# Substitutions in a minibinder against a DUF6968 protein

The target is a DUF6968 domain-containing protein from Hyphomicrobiales.

Target sequence: MLIATRLITLIQNSNKIQVEVRLFAPIKEEADWICWYEIDWPSARRSSFAAGLDSMQAIYLAQQKIGIDIYMSNHHAKGSIYWQTPNSGYGFPVPKNGRVFLVGEDKIFDG

Starting binder: SREERYERLLDEMYEFMEKALNELDARGASPEEYEKLIAAFIGIFKQFLGSEGVTVAELRAEFLARYERR

In silico complex, binder last:
């Protein structure tokens, strides 16, 4: 079940493409909770997950993993994506050790 | 399975780190920059794998082994 979305803009061959980031409701598994997410890149949909000890942790970790996934993407490396304005960050949290990768407003917030 | 999820998370971790290492290679980064990057990724993936009982030392050993094989 989809619970949250964010649109980020990809500039490709001078065209603006909207890329939807999707967060899904955590699902209880045998030992833990799984929270799936998607990044709908035009070339291929990215689908992955984070696992947490409870549903709150799974959601939190999934958002952090989205942040890392975006920052590690080739689109970020090329400077071809942005959320609100270029170089302003994407508004997702990252793990404490991942703060070295942040740009713009992401540097100011804990997320 | 839980084992399959763990292996998938490790593979994703290595792929992310490899992309970042290739960026450092491209600009001729110092050995210190490589060490800081590897340490950062170990911490990042400890966050995502922490409930599996994996230690920082075990993750560091795994990352260094994969780095040397790259």
């Amino acid at each position: 079940m989809l619970i949250a979305t964010r649109l980020i803009t990809l500039i490709q061959n001078s065209n603006k493409i909207q890329v939807e980031v999707r967060l899904f409701a955590p699902i209880k598994e045998e030992a833990d909770w799984i929270c799936w997410y998607e990044i709908d890149w035009p070339s291929a949909r990215r689908s992955s997950f984070a696992a947490g000890l409870d549903s709150m942790q799974a959601i939190y970790l999934a958002q952090q993993k989205i942040g890392i996934d975006i920052y590690m993407s080739n689109h970020h490396a090329k400077g071809s994506i942005y959320w609100q304005t270029p170089n302003s960050g994407y508004g997702f949290p990252v793990p404490k050790n991942g703060r070295v990768f942040l740009v713009g407003e992401d540097k100011i917030f804990d997320g | 399975s839980r084992e399959e999820r763990y292996e998938r998370l490790l593979d994703e971790m290595y792929e992310f780190m490899e992309k970042a290492l290739n960026e450092l290679d491209a600009r001729g980064a110092s050995p210190e920059e490589y060490e800081k990057l590897i340490a950062a990724f170990i911490g990042i993936f400890k966050q995502f794998l922490g409930s599996e009982g994996v230690t920082v030392a075990e993750l560091r050993a795994e990352f260094l082994a994969r780095y040397e094989r790259r």

All structures and binding outcomes here are computer predictions, not measurements.

## 1. F41Y and F48V

This mutant is predicted to diminish binding, so the starting design remains the parent sequence. On the binder's second helix, Tyr41 keeps the old phenylalanine's contacts with target Met72 and Phe101. Binder Phe48 lies against target Leu61, Gln64, Lys65 and Pro95, whereas valine keeps only Leu61 and picks up Ala50. Binder Gln47 also loses its hydrogen bond to target Gln64. Removing the large ring at 48 is the likelier cause, though neither substitution is tested alone.

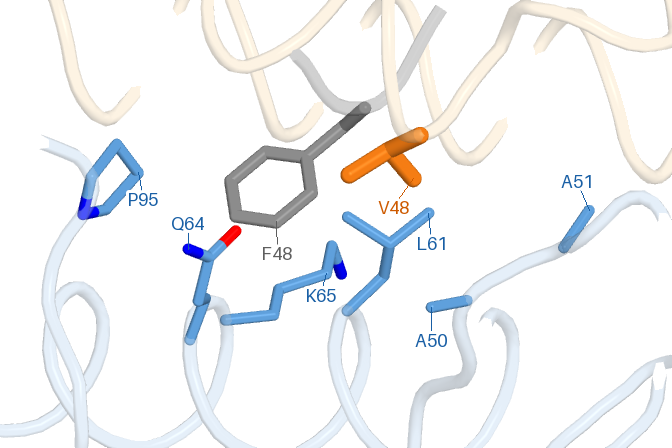
F48V, with the old side chain in gray, the new one in orange, and target residues including Leu61, Gln64, Lys65 and Pro95 in blue. Dashes in these pictures mark polar contacts in a single prediction; a bond that most other predictions lack is treated as absent in the text.

## 2. F16H

Predicted affinity increases, and this mutant becomes the parent sequence. Phe16, on the binder's first helix, rests against target Ile68, Asp69 and Met72. Histidine gives up Ile68, keeps Met72 and hydrogen-bonds to Asp69. A polar ring probably suits this spot because it offers the carboxylate a partner, which phenylalanine cannot do.

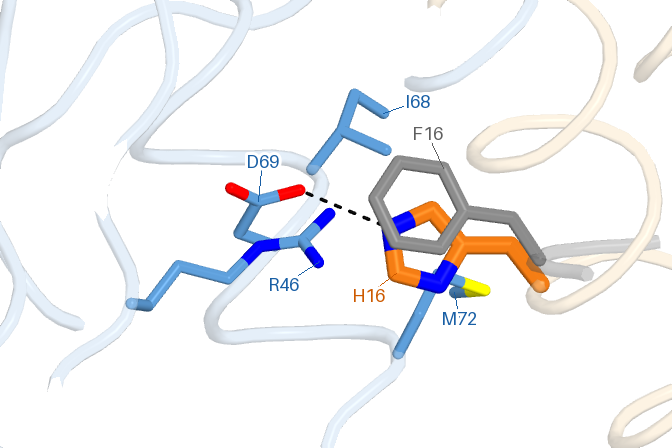
F16H with target Arg46, Ile68, Asp69 and Met72.

## 3. A20L

A20L is expected to hurt binding and is dropped. Ala20, on the binder's first helix, has no lasting target contact, while leucine reaches target Met72 and Phe101. That looks like a good hydrophobic match, so the contacts do not explain the outcome.

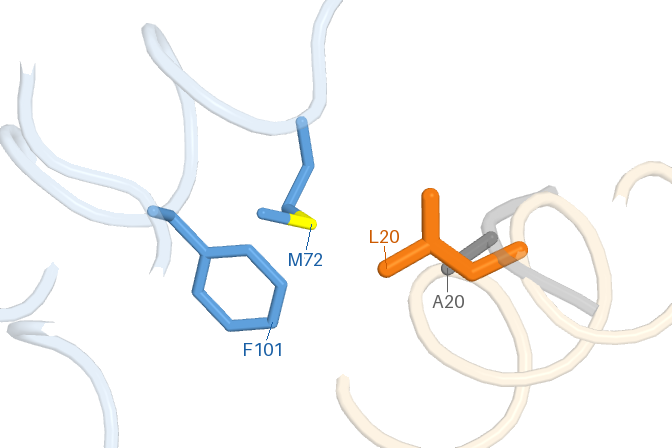
A20L with target Met72 and Phe101.

## 4. Q47P

The proline mutant is expected to be a weaker binder, and the parent sequence stays. Binder Gln47 hydrogen-bonds to target Gln64 and touches Pro95; proline only grazes target Leu61 and Pro95. Binder Leu37 and Phe41 also lose target Phe101, despite new polar contacts elsewhere. Proline lacks a backbone NH, so it may distort the second helix as well as removing the bond to Gln64.

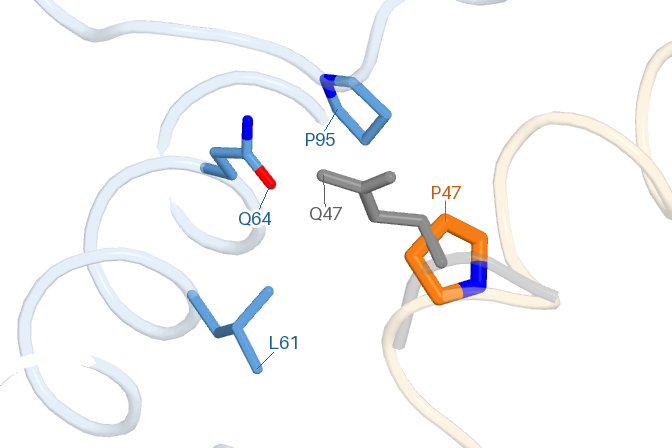
Q47P with target Leu61, Gln64 and Pro95.

## 5. L37I and E52F

Together these are predicted to boost binding, and both carry forward. Binder residue 37 touches target Phe101 as either leucine or isoleucine. Binder Glu52 sits near the like-charged target Asp32, while Phe52 lies against target Ala51. Binder Ser51 also gains target Gly52 and Leu53. Relief of charge repulsion is a plausible explanation, but the two substitutions cannot be separated.

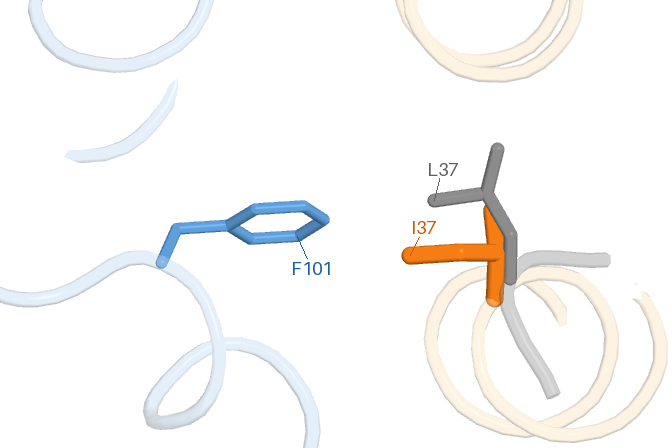
L37I with target Phe101.

## 6. R2L and F48D

Predicted affinity decreases sharply, and neither substitution is kept. The model cannot place this mutant on the target with any certainty, so only the old contacts are informative. Binder Arg2 forms a salt bridge with target Asp32, which leucine cannot make. Binder Phe48 sits among target Leu61, Gln64, Lys65, Ile68 and Pro95, a largely nonpolar surface where burying aspartate would probably be costly.

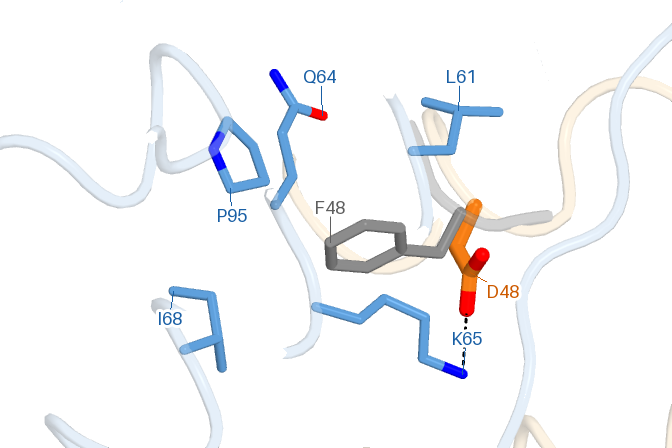
F48D with target Leu61, Gln64, Lys65, Ile68 and Pro95.

## 7. E23V and K36E

Predicted binding is essentially unchanged, so the parent sequence stands. Binder position 23 has no steady target contact either way, and glutamate at 36 loses only lysine's glancing touch on target Val100. Binder Lys19 loses its hydrogen bonds to target Asn74 and the Met72 backbone, suggesting that they matter little here.

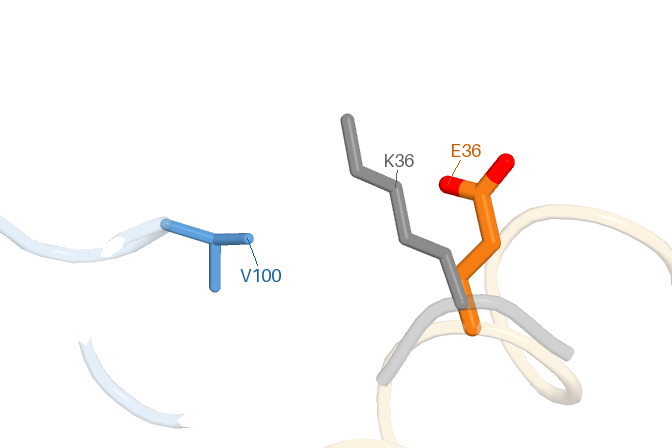
K36E with target Val100.

## 8. L9A and I44R

This pair is expected to hurt binding badly and is discarded. Binder Leu9 touches target Phe49 and Lys65, but alanine only brushes Phe49. Binder Ile44 lies against target Pro95, Asn97 and Gly98; arginine touches Ile68 and Pro95 and hydrogen-bonds to Gln64 and Asn97. Binder Arg2 and Arg5 lose their salt bridges to target Asp32. The new bonds apparently cannot offset a looser first helix, a charge beside nonpolar residues, or both.

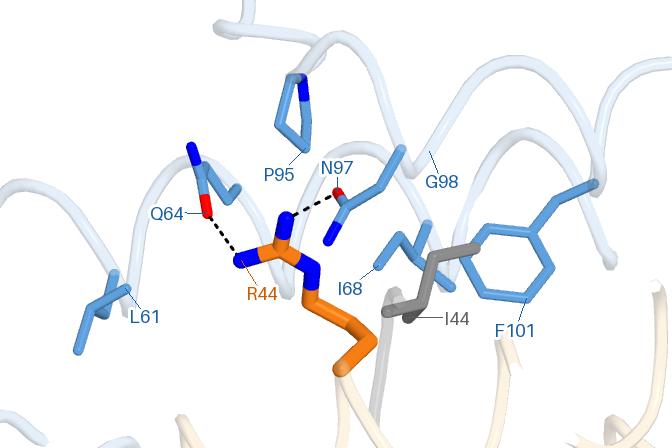
I44R with target residues including Gln64, Ile68, Pro95 and Asn97.

## 9. E12Q and I44H

The mutant is expected to be a much weaker binder, leaving the parent sequence in place. Binder Glu12 forms salt bridges with target Arg46 and Lys65 and a hydrogen bond to Ser48. Neutral glutamine hydrogen-bonds to Ser48 and Lys65 but cannot pair charges. Binder His44 touches target Ile68 and Pro95, losing isoleucine's Asn97 and Gly98 contacts. Either the missing charge at 12 or the added polarity at 44 could be responsible.

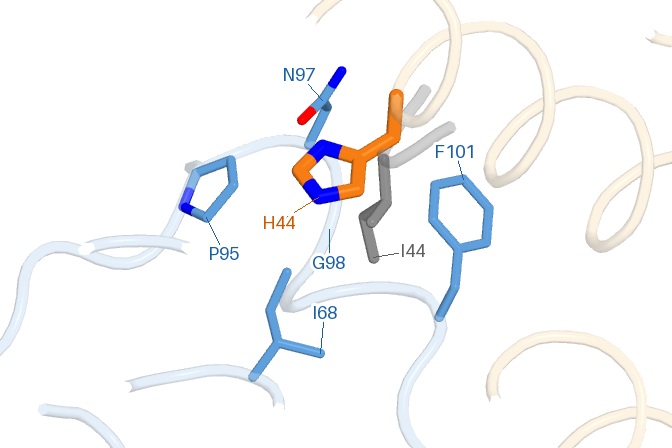
I44H with target Ile68, Pro95, Asn97, Gly98 and Phe101.

## 10. G43D

G43D is predicted to diminish binding and is not retained. Gly43, on the binder's second helix, just skims target Asn97, and aspartate makes fuller contact with it. Aspartate may pay to shed water without gaining a salt bridge, but the contacts show no clear cause.

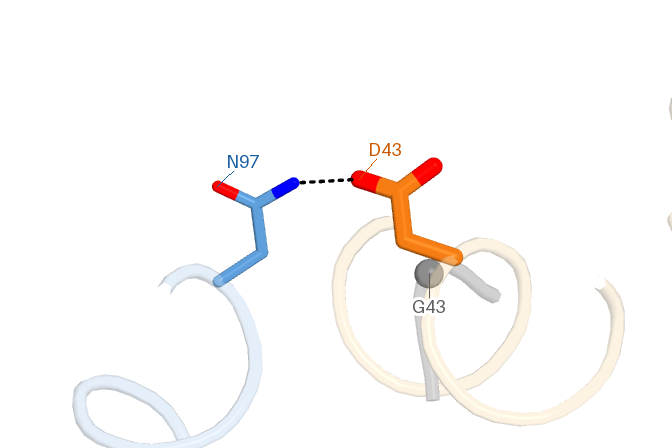
G43D with target Asn97.

## 11. Q47L and F48I

Predicted affinity decreases, so both substitutions are dropped. Binder Leu47 keeps target Leu61 and Pro95 but loses glutamine's hydrogen bond to Gln64. Binder Ile48 retains only target Lys65 from phenylalanine's broad patch. As with valine, hydrophobicity alone seems insufficient at 48, although the lost hydrogen bond may contribute.

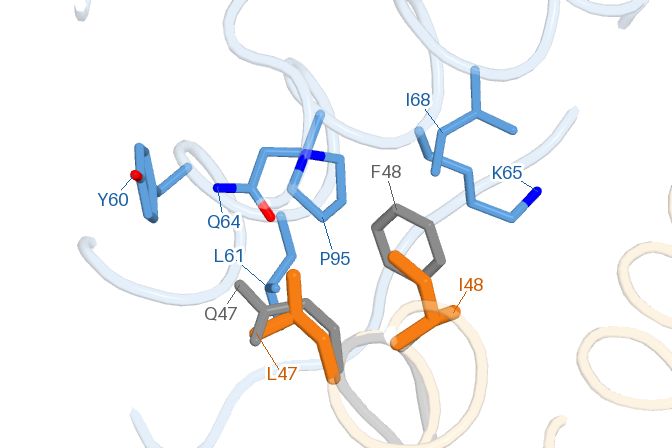
Q47L and F48I with target residues including Leu61, Gln64, Lys65 and Pro95.

## 12. I44M and S51V

These substitutions are expected to help binding, and the mutant becomes the parent sequence. The binder shifts on the target. Its Met44 keeps target Pro95 and trades Asn97 and Gly98 for Leu61, Gln64 and Lys65. Binder Val51 touches target Leu53, as serine does, but lets go of Gly52. On the first helix, Leu9 gains target Ala51, Glu12 gains Phe49 and His16 hydrogen-bonds to Lys65, while Arg2 loses its salt bridge to Asp32. Flexible methionine may fit the surface around Leu61 better, and valine is a natural neighbor for Leu53, but neither can take sole credit.

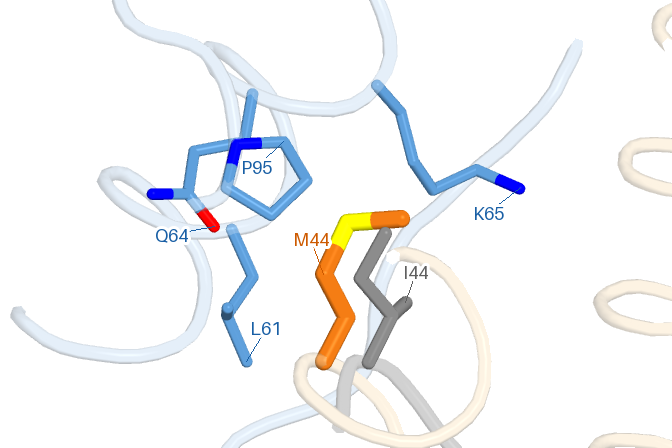
I44M with target Leu61, Gln64, Lys65 and Pro95, the old binder overlaid on the new pose.

## 13. R8H

Here predicted affinity decreases steeply, and the parent sequence is retained. Arg8, on the binder's first helix, only grazes target Trp36 and Phe49, while histidine sits against Phe49. The binder moves, regaining the salt bridge from its Arg2 to target Asp32 but losing the contacts of its Leu9 and Glu12 with target Ala51 and Phe49. The cost may come from this repositioning, since arginine itself touches so little.

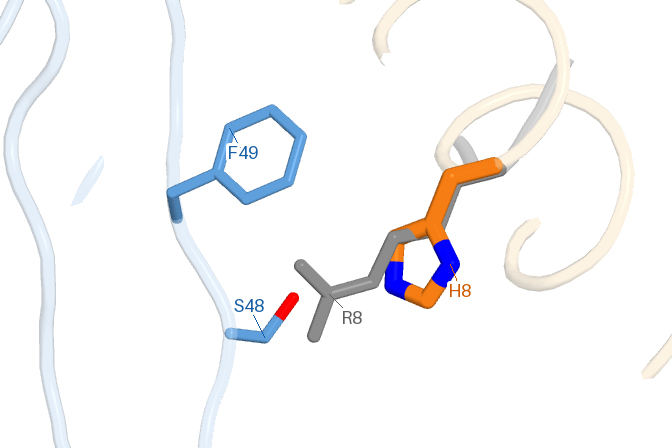
R8H with target Ser48 and Phe49, the old binder overlaid on the new pose.

## 14. G50E

G50E is expected to hurt binding and is set aside. Neither residue at binder position 50 makes steady target contact, yet the pose changes. Binder Leu9 and Glu12 lose target Ala51 and Phe49, and binder His16 loses its hydrogen bond to target Lys65. Glycine may permit a backbone shape at the end of the second helix that glutamate disfavors.

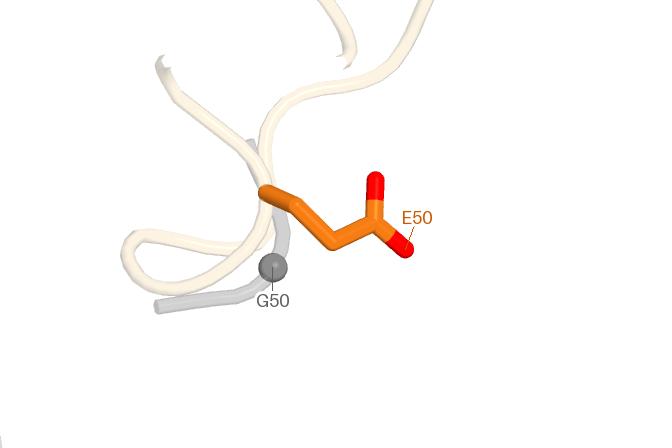
G50E with the old binder overlaid on the new pose and no target residue near enough to draw.

## 15. R8H and M13F

This combination is predicted to diminish binding greatly and is not carried forward. Binder residue 13 touches target Lys65 as either methionine or phenylalanine. Binder His8 again lies against target Phe49, with a shift resembling that of R8H alone. R8H is probably enough to explain the loss, and M13F does not rescue it.

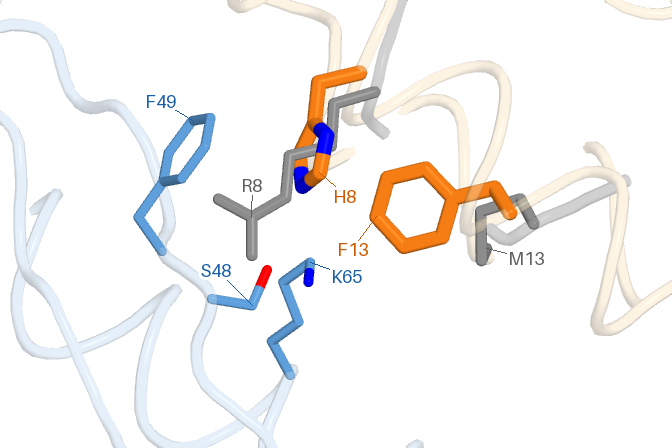
R8H and M13F with target Ser48, Phe49 and Lys65, the old binder overlaid on the new pose.

## 16. R8H and G50E

The double mutant is expected to be a weaker binder, so the parent sequence stays. Binder His8 meets target Phe49 and binder Glu50 has no steady partner. In the shifted pose, binder Leu9, Glu12 and His16 lose the same contacts as with G50E alone. The predicted loss is milder than for R8H alone, which the contacts do not explain.

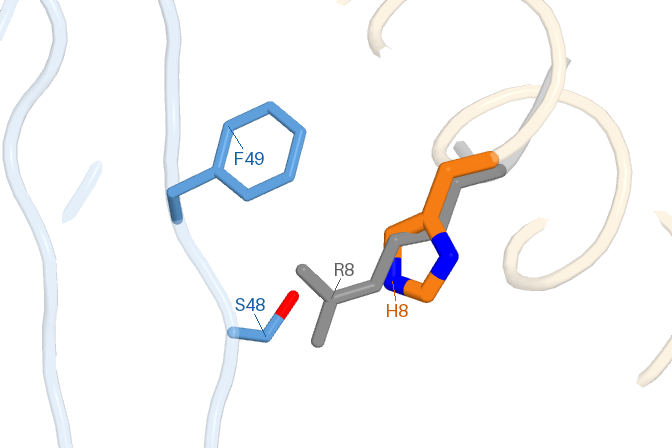
R8H with target Ser48 and Phe49, the old binder overlaid on the new pose.

## The best design

Mutant 12 is the best overall, carrying F16H, L37I, I44M, S51V and E52F. It is expected to be a far stronger binder than the starting design, and its interface is modelled with confidence.

Final binder: SREERYERLLDEMYEHMEKALNELDARGASPEEYEKIIAAFIGMFKQFLGVFGVTVAELRAEFLARYERR

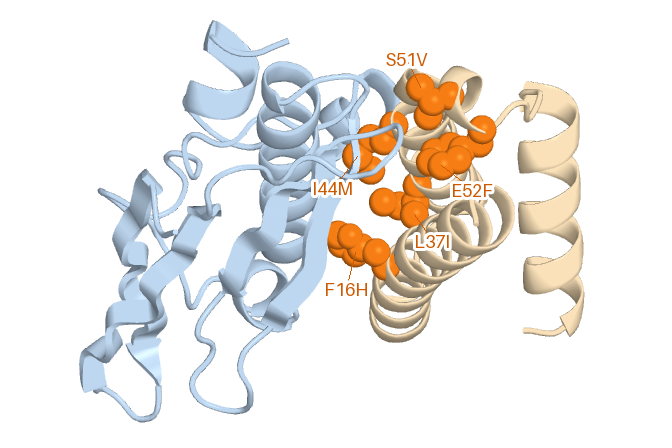
The final complex, with the target in pale blue, the binder in pale orange and side chains that differ from the start as orange spheres.

## What the predictions favor

On the binder's first helix, the predictions favor histidine at 16 to hydrogen-bond with target Asp69 and Lys65, the only gain traced to a single substitution. They also support keeping binder Glu12 by target Lys65 and binder Leu9 by target Phe49, though these are only changed in pairs.

The second helix supplies a largely nonpolar face: Ile37 against target Met72 and Phe101, Met44 against Leu61 and Pro95, and the large ring of Phe48 against Ala51, Leu53 and Leu61. Binder Val51 beside target Leu53 and binder Phe52 beside target Asp32 complete it.

The predictions disfavor His8, Leu20, Asp43, Pro47 and Glu50 in the binder, so even lightly engaged positions deserve care. Paired substitutions also argue against polar residues at 44, smaller side chains at 48 and an acid at 52 near target Asp32.